Student: What surface does this minibinder cover on its target, a 4'-phosphopantetheinyl transferase superfamily protein from Lysinibacillus mangiferihumi?

Tutor: A largely hydrophobic stretch of beta strands, plus the N-terminal loop and C-terminal helix. One binder strand pairs with target strands on both sides, and binder helices lie alongside. Every structure and binding effect here is a computed prediction, not a measurement.

Student: The target sequence is: MKTDKNLHFNISHSGAWVVCVTHDNEIGIDIEEVKLIDLEIAKFVFSKREFQDLMNTKALRRPECFYELWTLKESFVKAIGKGLSFPFDSFSMKLDSAGWRPITENNEIYYFRQYDIDISYRMAVCTKNNNFCEEVKFLTEESLSNLMLSVYQN

The starting binder, our first parent, is: MSKEEAKEYLKAFKKDIKRLSDITVFVIQVDDDDDVDITPEDIEEGLEELGLTEDDLDELDDDELSAIIIVALAAALFLKRRRR

The predicted pose of the binder on its target:
Amino acid sequence: MKTDKNLHFNISHSGAWVVCVTHDNEIGIDIEEVKLIDLEIAKFVFSKREFQDLMNTKALRRPECFYELWTLKESFVKAIGKGLSFPFDSFSMKLDSAGWRPITENNEIYYFRQYDIDISYRMAVCTKNNNFCEEVKFLTEESLSNLMLSVYQN
Amino acid sequence: MSKEEAKEYLKAFKKDIKRLSDITVFVIQVDDDDDVDITPEDIEEGLEELGLTEDDLDELDDDELSAIIIVALAAALFLKRRRR
């Protein structure tokens, strides 16, 4: 939805979770269920450095590490919002004391926040502002159903 | 549903939504067995179900705009449940 107001939102769905983020600037969100991974897919979607780091990780930990990295990269691509197939293997994510950073040709600064809502999932949010909410807001299916019943009945 | 009635229900969520300038993350648990695929088009359908247009959205303040996305998501989930 587009309006004359400066409203940005982004949505992601994986398994048992739908997540949505709102902001007055460009923003991206991604959530993924941690599953067994296909290393051929990882080879295509990560930079060579990132794939080497994944292969140096113990095999039991690789699925978690893959989806952690994937959600960071996906949230970034969603946040830059150009509708282009931005090549995921053309940049790397790097973690330092200030947090995650995309290593690209562009010097624009992006901030990331990861939220732990379910141990079987990885989730990341990316935007140009560093004012992330401390906690996510859980909405229950019951509260949403009650809202919709009120709307329909009136 | 009238536009005035829709705005009245949006006020029920306004206390949970801060300014649009704040980053707000909402998390909804859905049935794991459902083949639920939520797209931007589903949100637009949700807004249509509520009787809201782009002109109506331009009249809303920042708090109301933040809340309307969540209400539209609720409508979209409701519509998908009915289609099953």
């Amino acid at each position: 939805m587009k309006t004359d107001k400066n409203l940005h939102f982004n949505i992601s769905h994986s398994g048992a979770w739908v997540v949505c983020v709102t902001h007055d600037n460009e923003i991206g969100i991604d959530i993924e269920e941690v599953k067994l991974i296909d290393l051929e897919i990882a080879k295509f979607v990560f930079s060579k450095r990132e794939f080497q780091d994944l292969m140096n990780t113990k095999a039991l930990r690789r699925p978690e590490c893959f989806y952690e990295l994937w959600t960071l990269k996906e949230s970034f691509v969603k946040a830059i919002g150009k509708g282009l197939s931005f090549p995921f293997d053309s940049f790397s994510m790097k973690l330092d004391s200030a947090g995650w950073r995309p290593i690209t040709e562009n010097n624009e600064i992006y901030y990331f926040r990861q939220y732990d809502i379910d141990i079987s999932y990885r989730m990341a949010v990316c935007t140009k502002n560093n004012n992330f909410c401390e906690e996510v807001k859980f909405l229950t299916e019951e509260s949403l159903s009650n809202l919709m019943l009120s709307v329909y009945q009136n | 549903m009238s536009k005035e009635e829709a705005k009245e229900y949006l006020k029920a969520f306004k206390k949970d939504i801060k300014r649009l300038s704040d980053i707000t993350v909402f998390v909804i648990q859905v049935d794991d067995d459902d083949d639920v695929d939520i797209t931007p088009e589903d949100i637009e359908e949700g807004l249509e179900e509520l009787g809201l247009t782009e002109d109506d959205l331009d009249e809303l303040d920042d708090d109301e705009l933040s809340a309307i996305i969540i209400v539209a998501l609720a409508a979209a989930l409701f519509l998908k449940r009915r289609r099953r």

I'll spell out binder residues and give target residues three-letter names. The first variant changes leucine 20 to isoleucine, valine 25 to isoleucine and aspartate 58 to asparagine. The old residues touch, respectively, Leu7, His23 and Asp24; Val21, Tyr115, Cys133 and Val136; and Thr3 and Asp4. How does predicted affinity change?

Tutor: It holds about steady, so the parent stays. Isoleucine 25 keeps the same neighbors, and isoleucine 20 loses His23. Asparagine 58 removes a like charge beside Asp4 but drops the hydrogen bond to Thr3, so the effects may cancel.

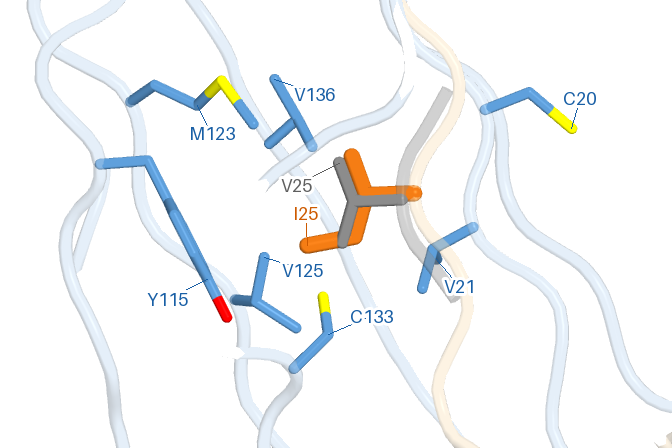
Valine 25 to isoleucine near Val21, Tyr115 and Val136, with the old side chain gray, the new orange and target residues blue. Each close-up shows one of several predicted models, with close polar atoms joined by dashes; only those that persist from model to model count as bonds in the text.

Student: What would you expect from aspartate 32 to valine, glutamate 49 to phenylalanine and leucine 77 to glutamine? Aspartate 32 sits near Glu33, glutamate 49 hydrogen-bonds to Tyr152, and leucine 77 has no lasting contact.

Tutor: Expect far weaker binding, with no reliable pose to inspect. Phenylalanine cannot make glutamate's hydrogen bond, but any of the three swaps could be responsible.

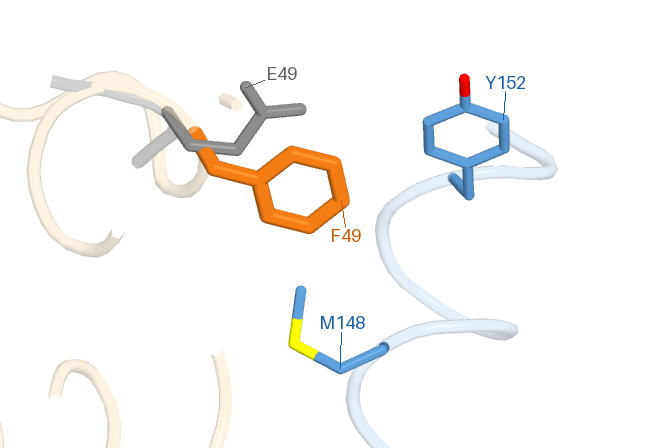
Glutamate 49 to phenylalanine, with Met148 and Tyr152.

Student: Glutamate 44 grazes Met1, and alanine 74, in the last helix, rests against Leu144 and Met148. Could glutamate 44 to leucine and alanine 74 to tyrosine tighten the hold?

Tutor: No, the predicted hold stays similar. Leucine 44 still only grazes Met1. Tyrosine 74 adds Glu141 and Ser145 as neighbors, so there seems to be room for a ring but little reward.

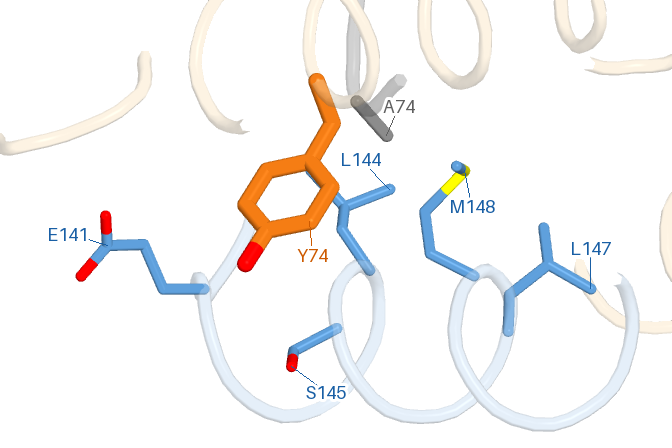
Alanine 74 to tyrosine, with Glu141, Leu144, Ser145 and Met148.

Student: How would tyrosine 9 to alanine, threonine 24 to histidine and valine 36 to isoleucine change engagement? Tyrosine 9 lies against Leu147, Ser150 and Val151. Threonine 24 touches Lys137 and pairs with Thr22, and valine 36's backbone bonds to His13.

Tutor: They strengthen predicted engagement, and this variant becomes the parent. Both backbone links survive, and serine 66 gains a hydrogen bond to Thr22. Alanine 9 only brushes Leu147, so the tyrosine's packing appears dispensable. The contacts don't clearly explain the gain.

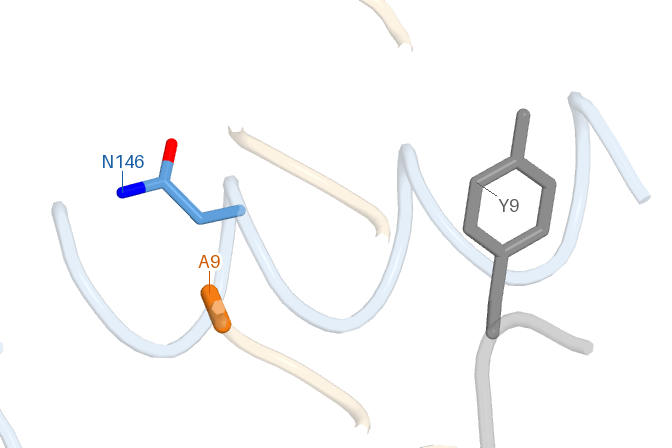
Tyrosine 9 to alanine near Asn146, with the old binder overlaid on the new pose.

Student: Is binding worse or better with valine 71 to alanine and leucine 77 to glutamate? Valine 71 lightly touches Leu147 and Val151, and leucine 77 skims Leu144.

Tutor: Worse, the prediction says. Alanine 71 settles against Leu147, glutamate 77 makes no consistent contact, and isoleucine 28 loses Leu144. Less hydrophobic bulk may suit the target's oily helix poorly.

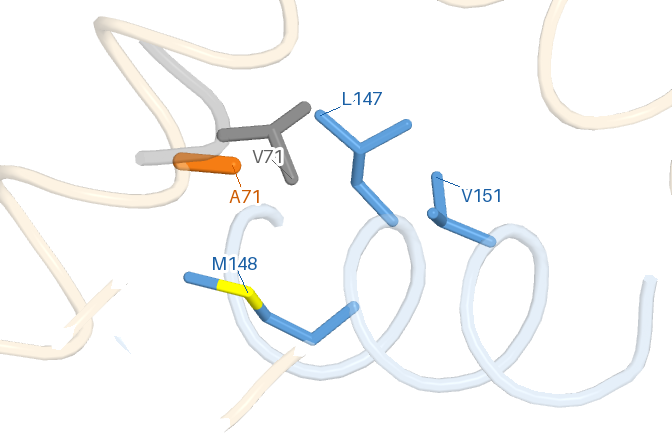
Valine 71 to alanine, with Leu147, Met148 and Val151.

Student: In the binder's strand, phenylalanine 26 touches Cys20, Lys137 and Leu139, and isoleucine 28 touches Val18, Leu139 and Leu144. Leucine 60's backbone bonds to Lys5. Describe the effect of phenylalanine 26 to leucine, isoleucine 28 to valine and leucine 60 to aspartate.

Tutor: Predicted affinity falls sharply. The strand stays paired, but leucine 26 packs only against Lys137 and valine 28 only against Leu144, while aspartate 60 loses Lys5. Smaller side chains probably leave this surface underfilled, though no swap is isolated.

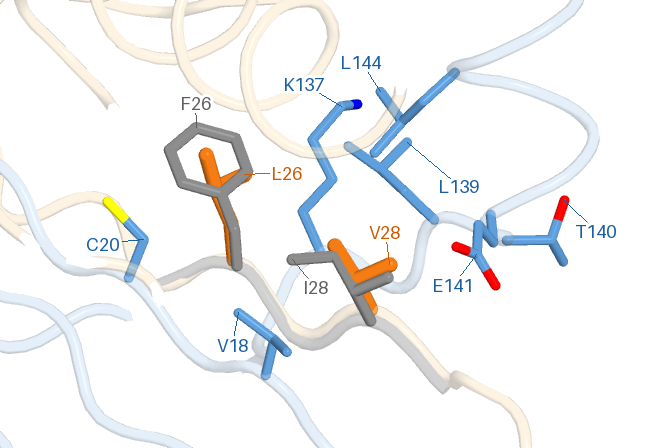
Isoleucine 28 to valine and phenylalanine 26 to leucine, with Val18, Cys20, Lys137 and Leu139.

Student: What would you expect from phenylalanine 26 to leucine with isoleucine 70 to alanine? Both old side chains touch Cys20.

Tutor: Expect much weaker binding. Leucine 26 keeps Lys137 and Leu139, but neither new side chain reaches Cys20. Two large losses now share leucine 26, which casts suspicion on it without clearing its companions.

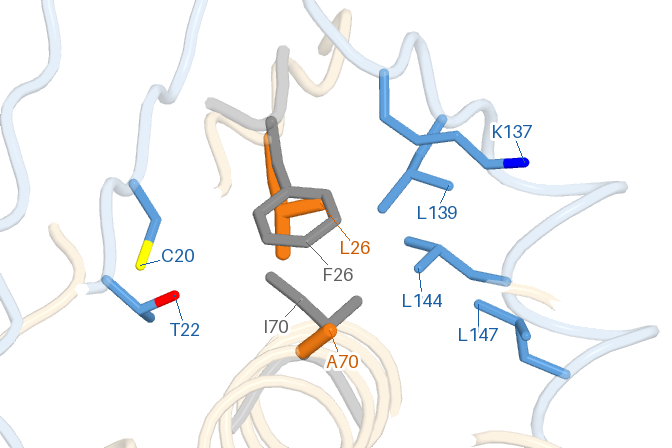
Phenylalanine 26 to leucine and isoleucine 70 to alanine, with Cys20, Lys137 and Leu139.

Student: Phenylalanine 13 leans on Leu147, and arginine 81 forms a salt bridge with Glu141. Could phenylalanine 13 to histidine and arginine 81 to aspartate give a tighter hold?

Tutor: No, the modeled hold is looser. Neither replacement keeps its contact. Histidine is a more polar partner for a leucine, and aspartate cannot form a salt bridge with glutamate, so either could contribute.

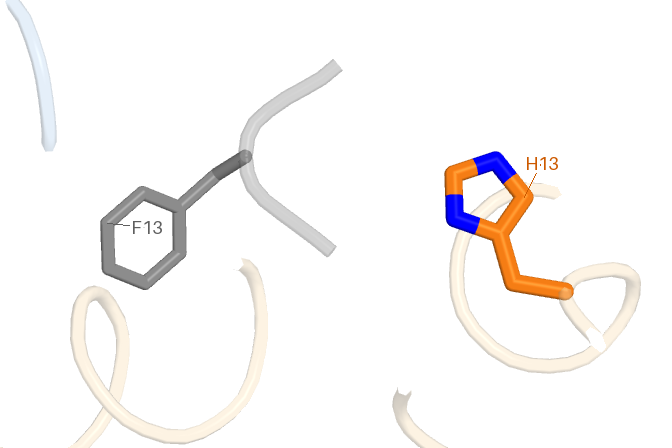
Phenylalanine 13 to histidine, with the old binder overlaid on the new pose and no target residue near enough to draw.

Student: How would valine 30 to threonine and alanine 74 to glycine affect engagement? Valine 30, just past the strand, touches Ala16 and Val18, and alanine 74 touches Leu144.

Tutor: Computed engagement strengthens, making this the parent. Threonine 30 gives up Val18 but adds a hydrogen bond to Ala16's backbone. Its hydroxyl may anchor the strand's end while preserving valine's branched shape. Glycine 74 scarcely meets Leu144, and its share is unknown.

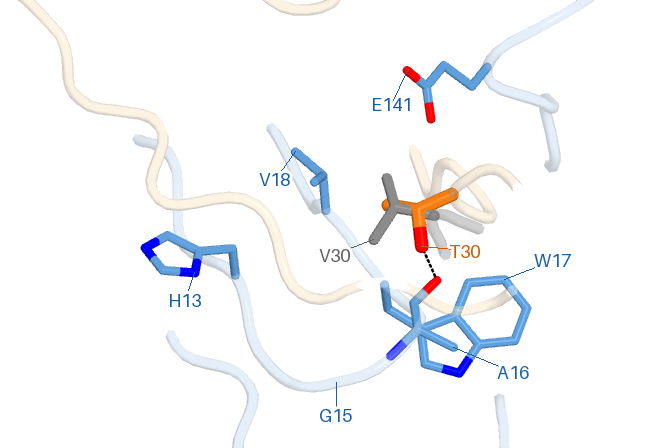
Valine 30 to threonine, with Gly15, Ala16 and Val18.

Student: Is binding worse or better with aspartate 33 to leucine, threonine 39 to leucine and leucine 57 to tyrosine? The old residues touch Ala16, Ile11 faintly, and Met1, respectively.

Tutor: Worse, most likely, going by the model. Leucine 33 trades Ala16 for a backbone bond to Gly15, leucine 39 makes no stable contact, and tyrosine 57 leaves Met1 and grazes Thr3. Aspartate 31 also loses Glu141. The new side chains apparently find little to pack against.

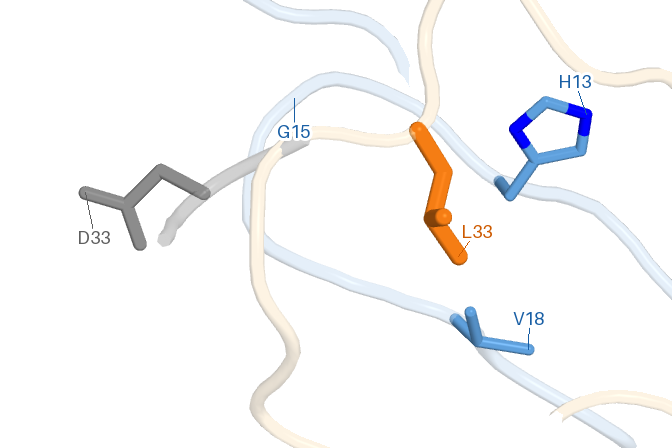
Aspartate 33 to leucine near His13, Gly15 and Val18, with the old binder overlaid on the new pose.

Student: Describe the effect of valine 25 to isoleucine, isoleucine 43 to valine and serine 66 to threonine. Valine 25 now touches Tyr115, Cys133 and Val136, isoleucine 43 touches Phe9, and serine 66 hydrogen-bonds to Thr22.

Tutor: Predicted affinity rises, and all three carry forward in the new parent. Isoleucine 25 also reaches Val21, while the other two keep their partners. Fuller packing may help, but isoleucine 25 also appeared in a variant that gained nothing, so it can't take sole credit.

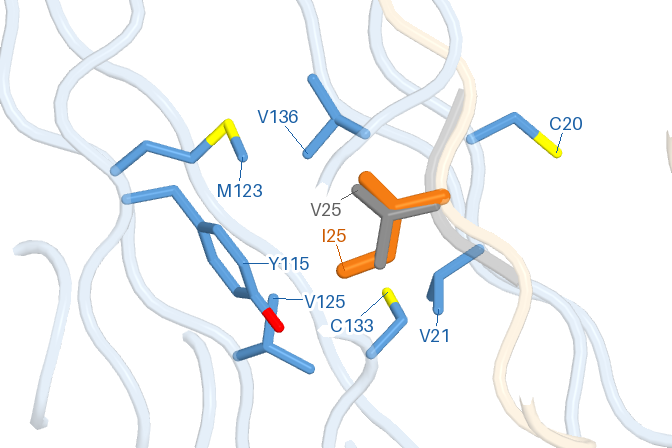
Valine 25 to isoleucine, with Val21, Tyr115, Cys133 and Val136.

Student: What would you expect from phenylalanine 26 to lysine, glutamine 29 to aspartate and glycine 74 to phenylalanine? Phenylalanine 26 covers Lys137 and Leu139, glutamine 29 lies on Trp17, and glycine 74 skims Leu144 and Met148.

Tutor: Expect far weaker binding, without a trustworthy pose. Lysine would bring positive charge beside Lys137, and aspartate generally suits strands poorly. Tyrosine was tolerated at 74 in an earlier parent, so bulk there is a less obvious culprit.

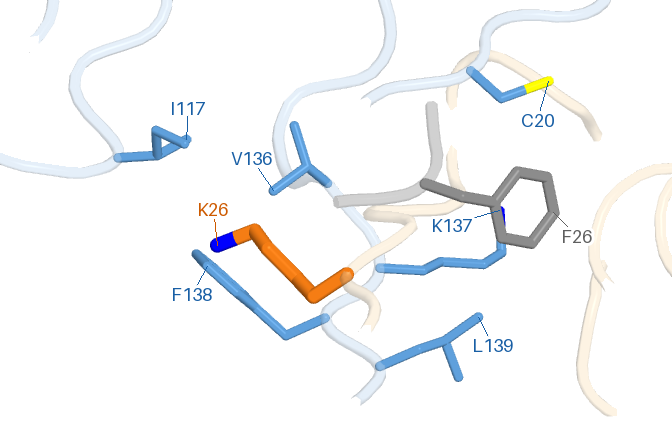
Phenylalanine 26 to lysine near Cys20, Lys137 and Leu139, with the variant overlaid on the parent's pose.

Student: Could isoleucine 28 to glutamate and leucine 47 to tyrosine tighten the hold? Isoleucine 28 sits among Val18, Leu139, Thr140 and Glu141, and leucine 47 rests on Met1.

Tutor: No, the predicted hold is far looser, and no dependable pose emerges. Burying an acid among hydrophobic residues and next to Glu141 is plausibly costly, although the tyrosine may matter too.

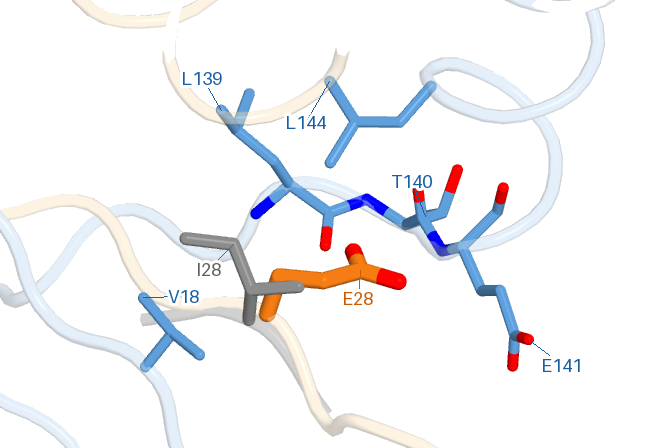
Isoleucine 28 to glutamate, with Val18, Leu139 and Glu141.

Student: How would leucine 10 to valine and alanine 12 to glutamate change engagement? In the first helix, leucine 10 brushes Leu147 and Val151, and alanine 12 has no regular partner.

Tutor: They leave modeled engagement about unchanged, so the parent stays. Neither new residue holds a target contact, which suggests these positions are peripheral.

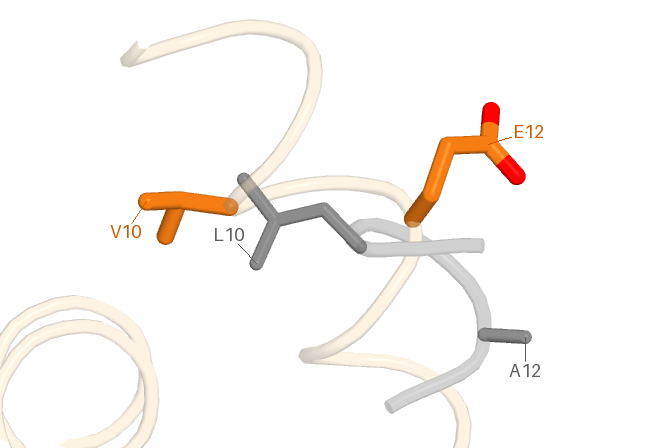
Leucine 10 to valine and alanine 12 to glutamate, with the old binder overlaid on the new pose and no target residue near enough to draw.

Student: Is binding worse or better with alanine 6 to arginine, isoleucine 23 to valine and aspartate 35 to alanine? Alanine 6 touches Ser150, and isoleucine 23 touches His23, Ile27, Asn131 and Phe132. Aspartate 35 hydrogen-bonds to His13 and Gly15.

Tutor: Worse, by prediction. Arginine 6 keeps Ser150, but valine 23 loses Asn131 and Phe132, and alanine 35 loses both hydrogen bonds. Trimming these loop residues probably loosens the anchors on either side of the strand.

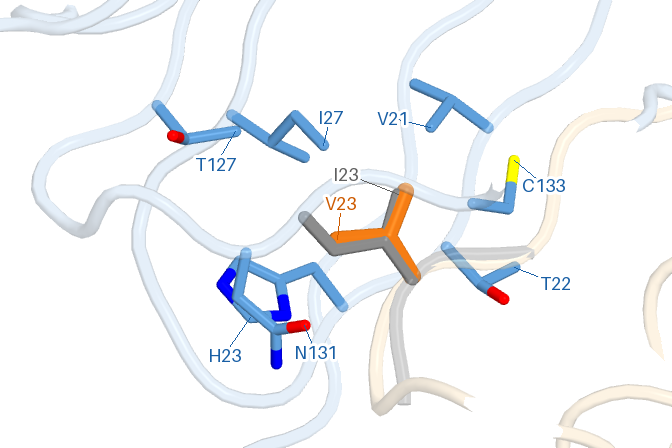
Isoleucine 23 to valine, with His23, Ile27 and Asn131.

Student: Describe the effect of phenylalanine 13 to methionine and alanine 75 to glutamate. Phenylalanine 13 touches Leu139 and Leu147, and alanine 75 touches Met148.

Tutor: Predicted affinity stays about level, so neither swap is kept. Methionine 13 retains only Leu147, while glutamate 75 keeps Met148 and hydrogen-bonds to Tyr152. A gain may offset a loss.

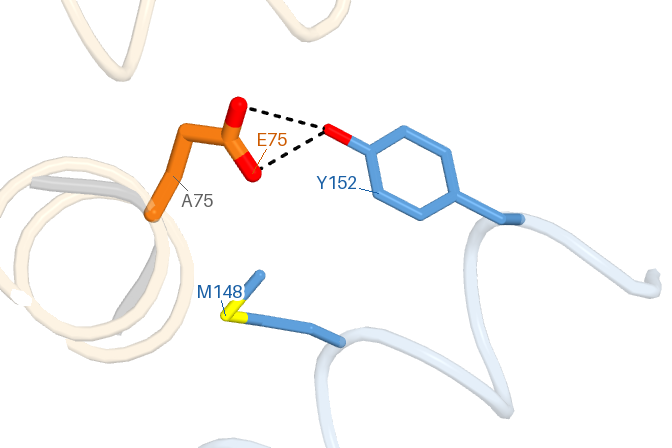
Alanine 75 to glutamate, with Met148 and Tyr152.

Student: Which design is best overall?

Tutor: The current parent, predicted to bind far better than the start, with a confidently modeled interface. It carries alanine 9, histidine 24, isoleucine 25, threonine 30, isoleucine 36, valine 43, threonine 66 and glycine 74.

Its sequence is: MSKEEAKEALKAFKKDIKRLSDIHIFVIQTDDDDDIDITPEDVEEGLEELGLTEDDLDELDDDELTAIIIVALGAALFLKRRRR

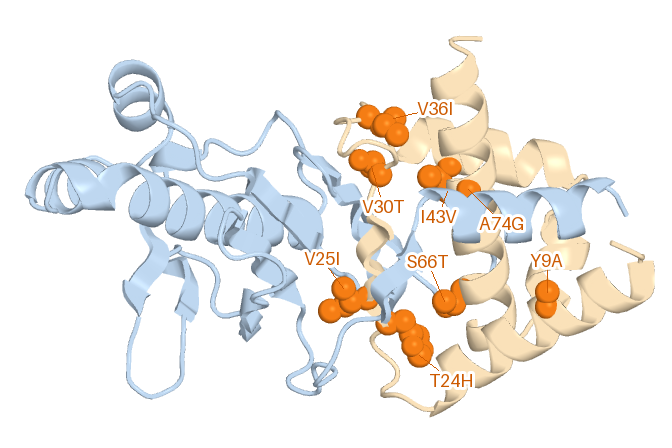
The final complex, with the target pale blue, the binder pale orange and side chains differing from the start as orange spheres.

Student: So what does this target want from a binder?

Tutor: With the caution that every swap came with others, the predictions favor a strand paired on both edges and lined with hydrophobic side chains: isoleucine 25 by Val21 and Tyr115, phenylalanine 26 over Leu139, valine 27 by Trp17 and Phe138, and isoleucine 28 by Val18. Isoleucine 23 fills the site beside Phe132. Hydrogen bonds suit the margins, from threonine 30 to Ala16, aspartate 35 to His13 and threonine 66 to Thr22.

From the helices, they favor nonpolar side chains at 13, 57, 70 and 71, and arginine 81 opposite Glu141. Positions 9, 10, 12 and 74 seem more forgiving. They argue against shrinking or charging 26 and 28, trimming the loop anchors, putting polar residues at 77, and placing an acid at 81.